Student: What is the target, and where does the binder sit?

Tutor: It is a UDP-glucuronosyltransferase from Strongyloidea nematodes, possibly just one domain. The binder, a nanobody, lies against helices and the neighbouring strand and loops. All structures and outcomes here are computed, so experiments could tell a different story.

Student: The target sequence is: MANVNEFSETPRPTANIIRYIGGATIYDAKPLSEDLDEILNERALTVLFSMGSLAQSKNMPDRMKKDIIDTFASYPNVTFIWKYESDDIDVATYVNIHLMKWVPQTDLLADKRLSLFVTHGGMNSMLEAIFHGKPMVVVPLFGDQQLNSKIAKKRRVGILIERHNLNRKTLTEAFQNTLTNR

The starting nanobody, our first template, is: QVQLVESGGGSVQAGGSLRLSCVASGDISSFELVGWFRQAPGKEREGVAALAIENGRKYYADSVKGRFTVSLDNAKNTVYLQMNSLKPEDTALYYCAAIKDIEYGLSPLPALDYWGQGTQVTVSA

Predicted starting complex, target first:
Amino acid sequence: MANVNEFSETPRPTANIIRYIGGATIYDAKPLSEDLDEILNERALTVLFSMGSLAQSKNMPDRMKKDIIDTFASYPNVTFIWKYESDDIDVATYVNIHLMKWVPQTDLLADKRLSLFVTHGGMNSMLEAIFHGKPMVVVPLFGDQQLNSKIAKKRRVGILIERHNLNRKTLTEAFQNTLTNR
Amino acid sequence: QVQLVESGGGSVQAGGSLRLSCVASGDISSFELVGWFRQAPGKEREGVAALAIENGRKYYADSVKGRFTVSLDNAKNTVYLQMNSLKPEDTALYYCAAIKDIEYGLSPLPALDYWGQGTQVTVSA
Repeated sequence: MANVNEFSETPRPTANIIRYIGGATIYDAKPLSEDLDEILNERALTVLFSMGSLAQSKNMPDRMKKDIIDTFASYPNVTFIWKYESDDIDVATYVNIHLMKWVPQTDLLADKRLSLFVTHGGMNSMLEAIFHGKPMVVVPLFGDQQLNSKIAKKRRVGILIERHNLNRKTLTEAFQNTLTNR
Repeated sequence: QVQLVESGGGSVQAGGSLRLSCVASGDISSFELVGWFRQAPGKEREGVAALAIENGRKYYADSVKGRFTVSLDNAKNTVYLQMNSLKPEDTALYYCAAIKDIEYGLSPLPALDYWGQGTQVTVSA
């Protein structure tokens, strides 16, 4: 059986989880990468911002990217991990913003230090967050992630921000409800 | 309408096995996620093992991976938790829980719609 829960962004590969074959057991405990573990320890609150693999963040309109950066910058006591697929934006002046081309989403969602998951609302991502009890902000994308938000009647999974409304105001409101309202 | 009823809890010594059952009064195939959650004294409730109904994807807490298996029998409207190599730290009240429709809302906290009353598992050293 292949390793199903091992993701790493470290320059050093971690050992794979070794399946049981014929009663034999081989140890394969994989911690988070050293870099990611340090990031998770930087601040009391950490947010994962990931739009999944099909609708990459690098393809957002420039104004939306700016609004996201400005919002993250306005929370200097919160660490933001942003799954971002290219080098076309510069966040080096913001010590609380970390761009990563690949993130170990399963490991992050299992980690108690992760405070909030901002997601496009893919079914697998939402069910994984629900299983781990992670608060969510959901920003649905067009196509197969479309949801019937106009008829939503109960609070079950997370705060919805429709894509055309993803801006500094709405993202700030969502963060106020998720990071400071306990 | 839907009720979840757990059974199979009990006392066992470390290294032992138990099988929990959760019978749904409604059609369990209509859920998005069904699974097992536990709460030990003085601790927060945590996910143990769960199954996405549409695609069969399974989720496990790291502490139980390789020891516990979640499975579904649609014909019996029952979800199972096979617990092997039990440890004292597995002692908890185990709940069957499910979500039927994923709806967005004004609250960020995920909430499962249906919960059983729980079955106690006690593992002695």

Numbering runs sequentially along each chain, without an antibody scheme. Would Glu32Leu/Glu103Ser/Ser107Asn tighten or loosen the grip on the target?

Tutor: Tighten it, the predictions say, so this candidate becomes the template. In CDR3, Glu103 only skims the target, whereas Ser103 hydrogen-bonds to the backbone of target Arg155 and Val157. Asn107 gains packing on target Arg156, while CDR1 position 32 stays peripheral. A small polar residue may nestle better against the backbone, but the three swaps share the credit.

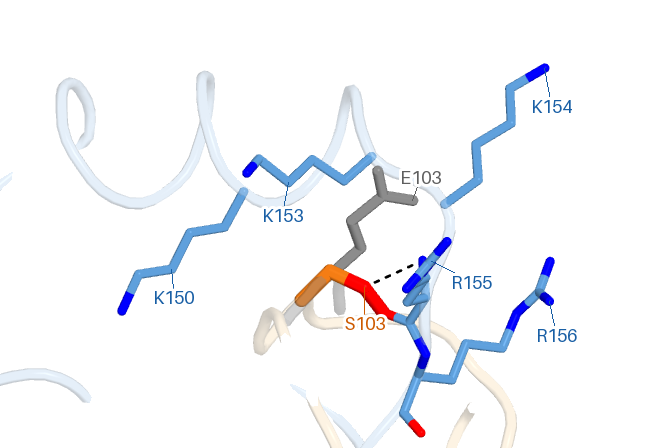
Glu103Ser near target Lys154, Arg155 and Arg156, with the old side chain gray, the new one orange and target residues blue. Each close-up shows one of several predicted models, with close polar atoms joined by dashes; the text goes by what most predictions agree on, which may be fewer bonds.

Student: Should Asn55Asp/Asp101Glu/Ile102Leu go into the affinity-maturation round?

Tutor: Optional; predicted binding seems unaffected, and the template stays. CDR2 position 55 loses its hydrogen bond to target Asn124, and position 101 loses a faint contact with target Lys153. Leu102 keeps isoleucine's packing on target Met123 and Met126, though not Val157. These contacts may be individually modest.

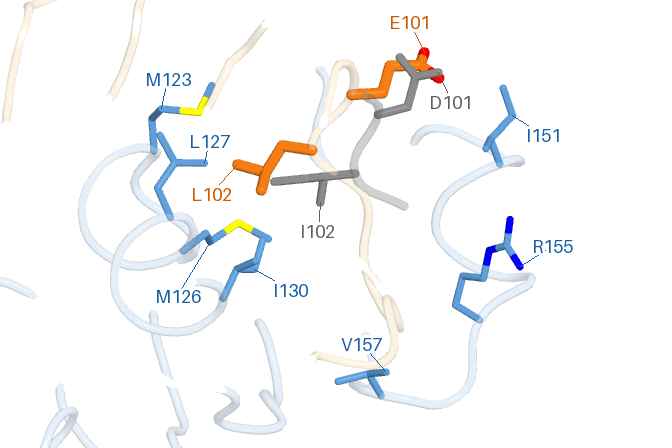
Ile102Leu and Asp101Glu, with target Met123, Met126 and Val157.

Student: Is the Ile53Asn/Ile99Phe/Ser103Phe variant worse at binding than the template?

Tutor: Yes, it is predicted to be far worse, with no reliable placement on the target. In the template, Ile53 has no lasting contact, Ile99 grazes target Ile130 and Val157, and Ser103 bonds to the target backbone. The new rings might crowd CDR3, but that is a guess.

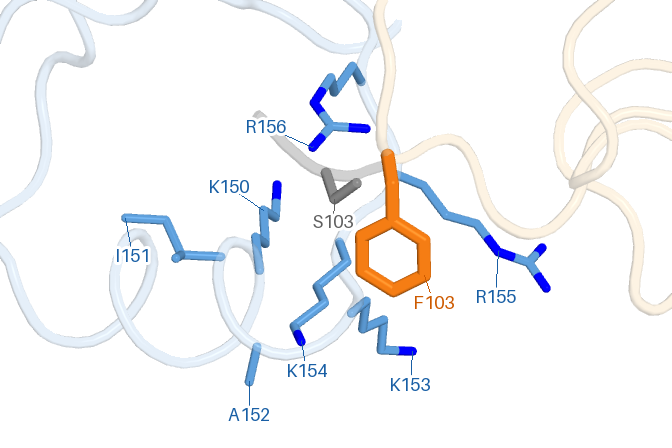
Ser103Phe laid onto the template's pose, near target Lys154, Arg155 and Arg156.

Student: What does Ser103Thr/Gly105Ala do to affinity?

Tutor: It leaves predicted affinity about the same, so the template stands. The binder shifts, and both positions lose their hydrogen bonds, to target Arg155 and Val157 for 103 and Gly158 for 105. Binder Ile102 picks up target Ile130, which perhaps compensates.

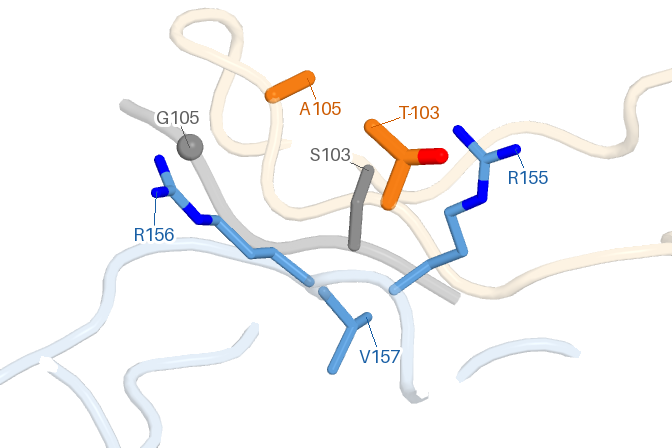
Ser103Thr and Gly105Ala near target Arg155, Arg156 and Val157, with the old binder laid onto the new pose.

Student: How does Val34Ile/Gly105Ala affect recognition of the target?

Tutor: Predicted recognition improves, making this the new template. Glycine's backbone bond to target Gly158 gives way, in a shifted pose, to Ala105 packing on target Ile130, a natural partner for a methyl group. Binder Ser103 now rests on target Lys154. CDR1 position 34 has no steady contact either way. Since Ala105 brought no gain alongside Thr103, its setting seems to matter.

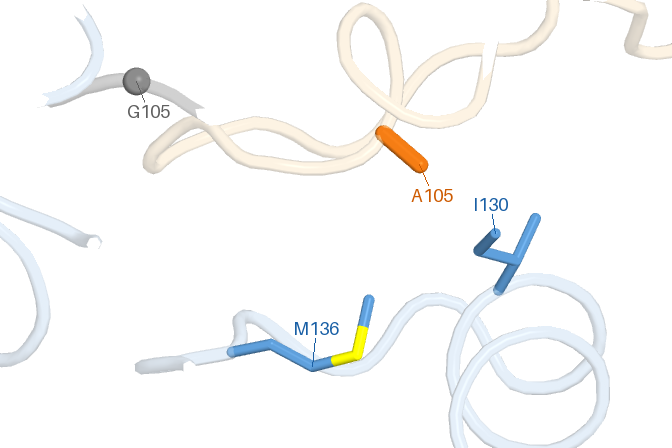
Gly105Ala with target Ile130 and Met136, the old binder laid onto the new pose.

Student: Does the Ile102Phe/Leu106Tyr variant retain less affinity than the template?

Tutor: Yes, it is expected to retain less. Phe102 covers more than isoleucine does, adding target Met123, Leu127 and Val157. But CDR3's Leu106 packs on target Met136, Val138, Ile151 and Ile159, whereas Tyr106 only brushes Ile159 as the binder moves. Leaving that hydrophobic patch plausibly outweighs the added coverage.

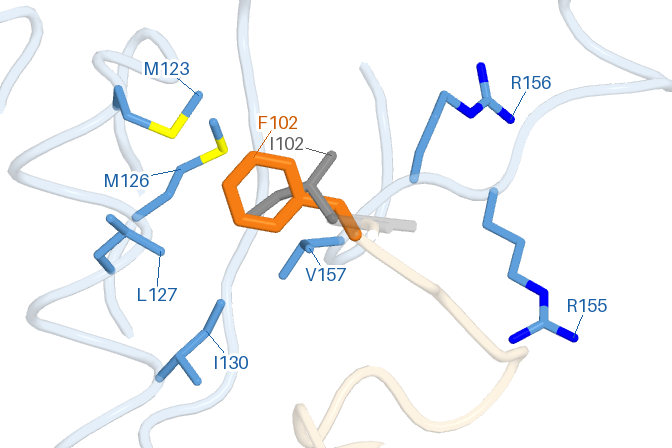
Ile102Phe among target Met123, Met126, Leu127, Ile130 and Val157.

Student: Would Tyr59Asn/Ala105Arg/Pro110Arg tighten or loosen the grip?

Tutor: Loosen it, in the model. In CDR2, Asn59 keeps tyrosine's contact with target Phe131 but loses Glu128. Arg105 leaves target Ile130, and Arg110 abandons proline's seat on target Gly133, Lys134 and Pro135. Long, charged side chains seem ill suited to those spots. The shifted pose adds a salt bridge from binder Lys65 to target Asp107, apparently too little to compensate.

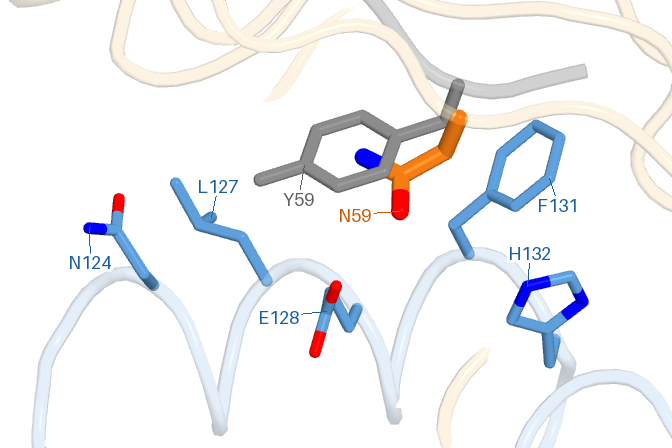
Tyr59Asn beside target Leu127, Glu128 and Phe131.

Student: Should Leu33Ile/Pro108Val go into the maturation round?

Tutor: No; it seems to undermine predicted binding severely, and no convincing pose emerges. Leu33 only skims target Leu127, Ile130 and Phe131, and Pro108 only skims target Pro135 and Asn177. Such light contacts don't explain the loss, though either residue might help shape its loop.

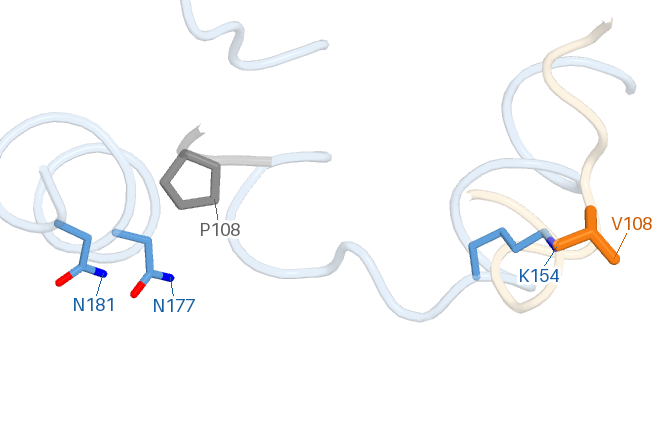
Pro108Val laid onto the template's pose, near target Lys154, Asn177 and Asn181.

Student: Is Ala105Met/Leu112Met a worse binder than the template?

Tutor: Yes, it is computed to be worse. Both original CDR3 residues pack on target Ile130. After a shift, Met112 hardly reaches it, and Met105 instead packs on target Arg156 and bonds to its backbone. As with arginine, a long side chain at 105 may not fit where alanine does.

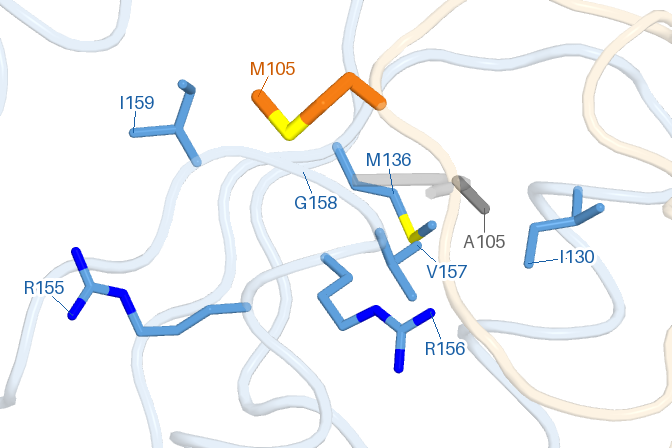
Ala105Met with target Ile130, Arg156 and Val157.

Student: What does Ile99Leu/Tyr104Val do to affinity?

Tutor: It raises predicted affinity, and this candidate takes over as template. Ile99 only grazes target Ile130, while Leu99 packs against it, perhaps because leucine branches farther from the backbone. Tyr104 has just a faint contact with target Arg156, and Val104 has no steady one. As the pose adjusts, binder Tyr59 regains target Leu127, while binder Ile102 and Leu112 release Ile130. Either swap could be responsible.

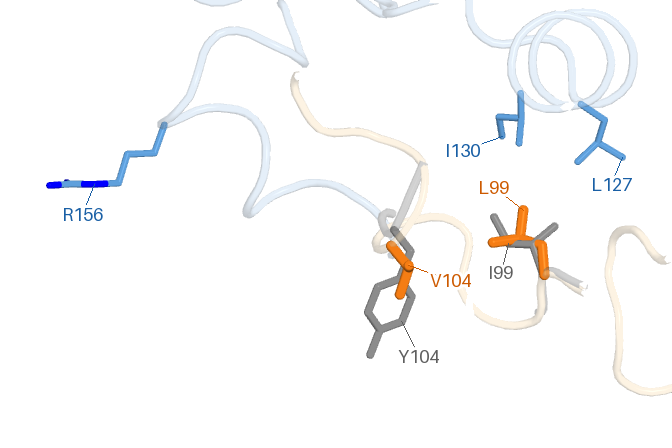
Tyr104Val and Ile99Leu, with target Leu127, Ile130 and Arg156.

Student: How well does Leu32Ile/Leu106Glu recognise the target?

Tutor: Predicted recognition suffers badly. Leu106 now packs on target Met136, Val138, Ile151 and Lys154, and its backbone hydrogen-bonds to Lys154. Glu106 keeps none of this, probably because burying a charge among nonpolar side chains is costly. Ile32 gains packing on target Leu127, but the displaced binder also loses Ala105's hold on target Ile130.

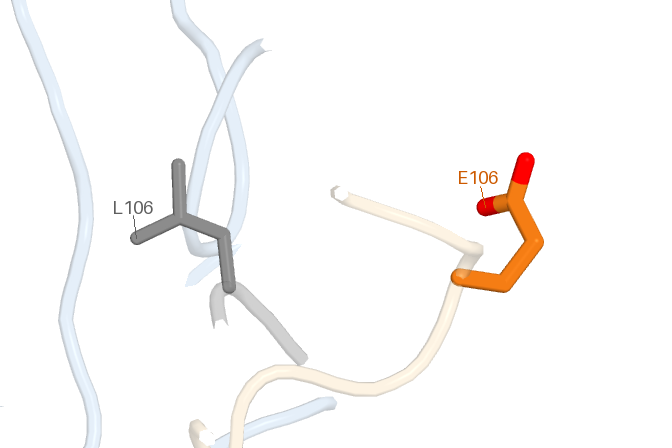
Leu106Glu with the old binder laid onto the new pose and no target residue near enough to draw.

Student: Does Ala50Tyr/Pro110Glu retain less affinity than the template?

Tutor: Yes, far less, by prediction. CDR2 position 50 packs on target Phe131 as either residue, but Glu110 loses proline's contacts with target Gly133, Lys134 and Pro135. The binder moves, and its Tyr59 slides from target Leu127 and Glu128 to His132. Both charges have now failed to hold that target loop, suggesting proline's compact ring matters, though tyrosine's bulk may contribute.

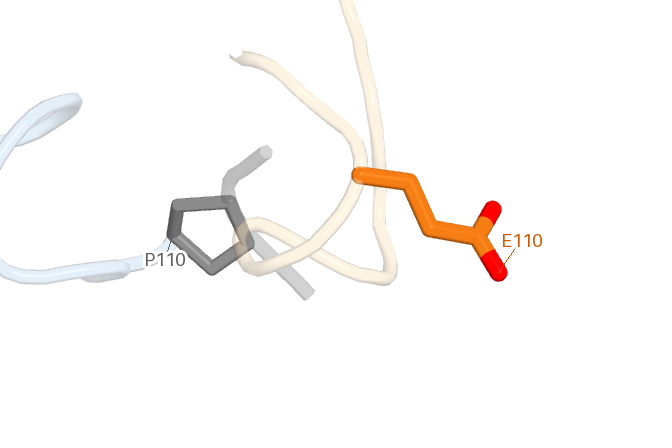
Pro110Glu with the old binder laid onto the new pose and no target residue within drawing range.

Student: Would Leu99Val/Leu106Val tighten or loosen the grip?

Tutor: Loosen it, according to the prediction. Val99 gives up target Ile130 and merely brushes Leu127. Val106 leaves the patch around target Met136 for a backbone bond to Gly158 in an altered pose. Both remain hydrophobic, so leucine's reach and shape probably count too.

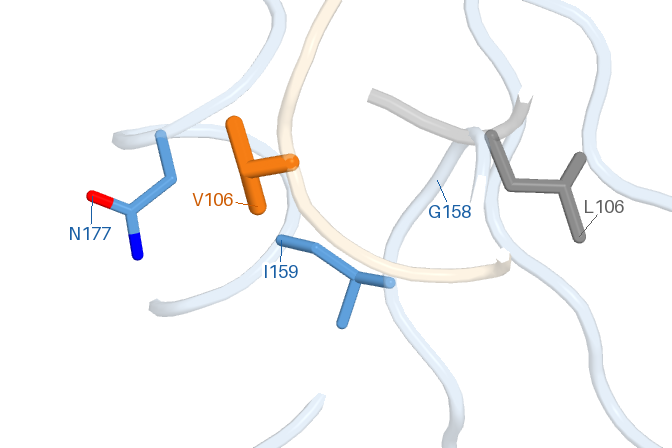
Leu106Val near target Gly158, Ile159 and Asn177, with the old binder laid onto the new pose.

Student: Should Ala50Ile/Tyr59Asn go into the maturation round?

Tutor: No; predicted binding falls sharply, leaving no trustworthy pose. In the template, both positions touch target Phe131. Tyr59 also packs on target Leu127 and Glu128 and hydrogen-bonds to the backbone of Asn124. Asparagine is probably too short to span these, and isoleucine may crowd the space alanine occupies.

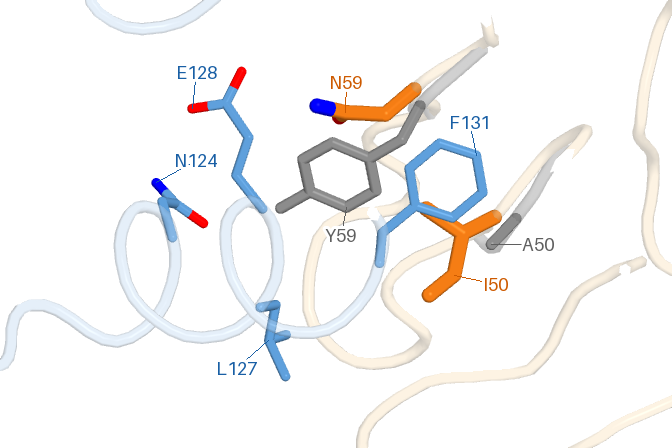
Tyr59Asn and Ala50Ile laid onto the template's pose, by target Asn124, Leu127, Glu128 and Phe131.

Student: Is Leu32Phe/Leu106Pro worse at binding than the template?

Tutor: Yes, much worse in the model. Phe32 finds target Met123, where leucine only skims Leu127, but Pro106 has no lasting target contact and the binder shifts. Proline lacks leucine's reach and a backbone NH, and it restricts the loop, any of which could cost the hold on target Met136 and Lys154.

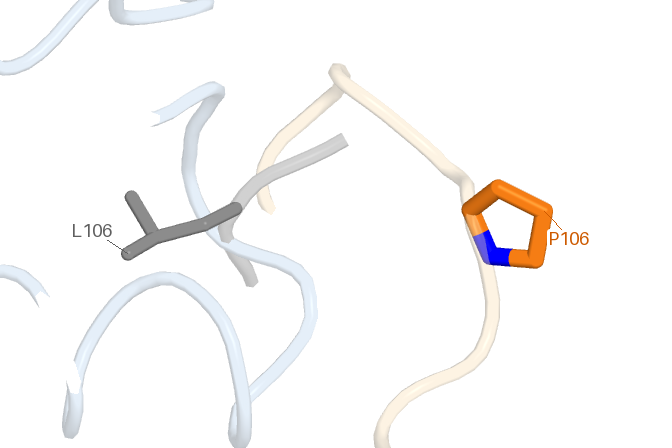
Leu106Pro with the old binder laid onto the new pose and no target residue close enough to show.

Student: What does Leu33Trp/Arg57Lys/Leu106Ile do to affinity?

Tutor: It greatly reduces expected affinity, and the binder cannot be placed with confidence. The swaps disturb three contacts: Leu33 on target Leu127, CDR2's Arg57 on target Asn124, and Leu106 on its hydrophobic patch. Tryptophan may be too large, or isoleucine's branching awkward, but their effects cannot be separated.

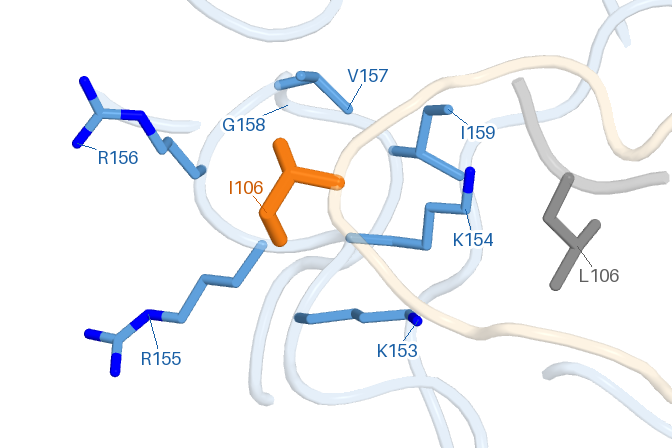
Leu106Ile laid onto the template's pose, near target Lys154, Gly158 and Ile159.

Student: How does Tyr59Glu/Asn107Arg/Pro110Leu affect recognition?

Tutor: Predicted recognition suffers heavily, with no dependable pose. Asn107 only brushes target Lys154 and Ile159, but Tyr59 and Pro110 both pack against the target. Glu59 would trade an aromatic ring for a negative charge beside target Glu128, and Leu110 may fail to mimic proline's shape.

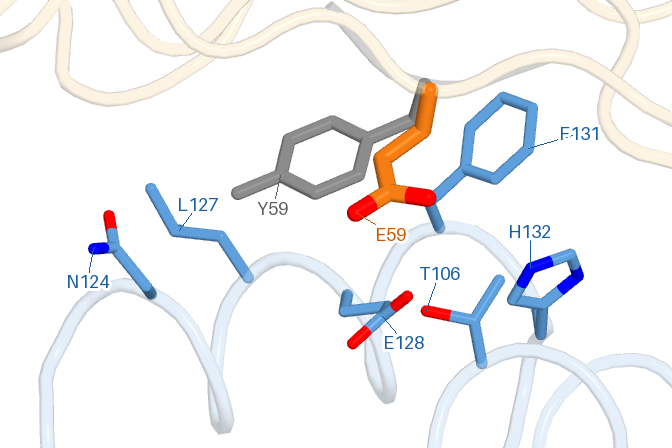
Tyr59Glu laid onto the template's pose, beside target Leu127, Glu128 and Phe131.

Student: Which design is best overall?

Tutor: The template carrying Glu32Leu/Val34Ile/Ile99Leu/Glu103Ser/Tyr104Val/Gly105Ala/Ser107Asn. It is predicted to bind far better than the start, with a confidently modelled interface.

Its sequence is: QVQLVESGGGSVQAGGSLRLSCVASGDISSFLLIGWFRQAPGKEREGVAALAIENGRKYYADSVKGRFTVSLDNAKNTVYLQMNSLKPEDTALYYCAALKDISVALNPLPALDYWGQGTQVTVSA

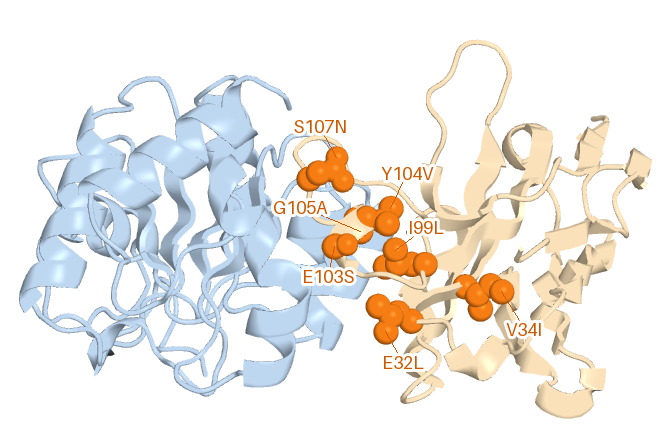
The final complex, with the target pale blue, the binder pale orange and side chains that differ from the start as orange spheres.

Student: What does this target want from a binder?

Tutor: The predictions favor closely fitted, largely nonpolar contacts. In CDR3, they favor Leu106 on target Met136, Val138 and Ile151, Leu99 and a small Ala105 on target Ile130, and Pro110 on the target loop from Gly133 to Pro135. The backbones of binder Ser103 and Leu106 add hydrogen bonds to target Lys154.

Along the target helix, they favor aromatic Tyr59 spanning Asn124 to Phe131, a small Ala50 beside Phe131, and Leu33 on Leu127. Framework Phe37 also meets target Phe131, while binder Asn55 and Arg57 engage target Asn124.

They disfavor charges at binder positions 59, 105, 106 and 110, extra bulk at 50 or 105, and even hydrophobic replacements for Leu106 or Pro110. Because every candidate combines swaps, those lessons are inferences, best supported where several different replacements point the same way.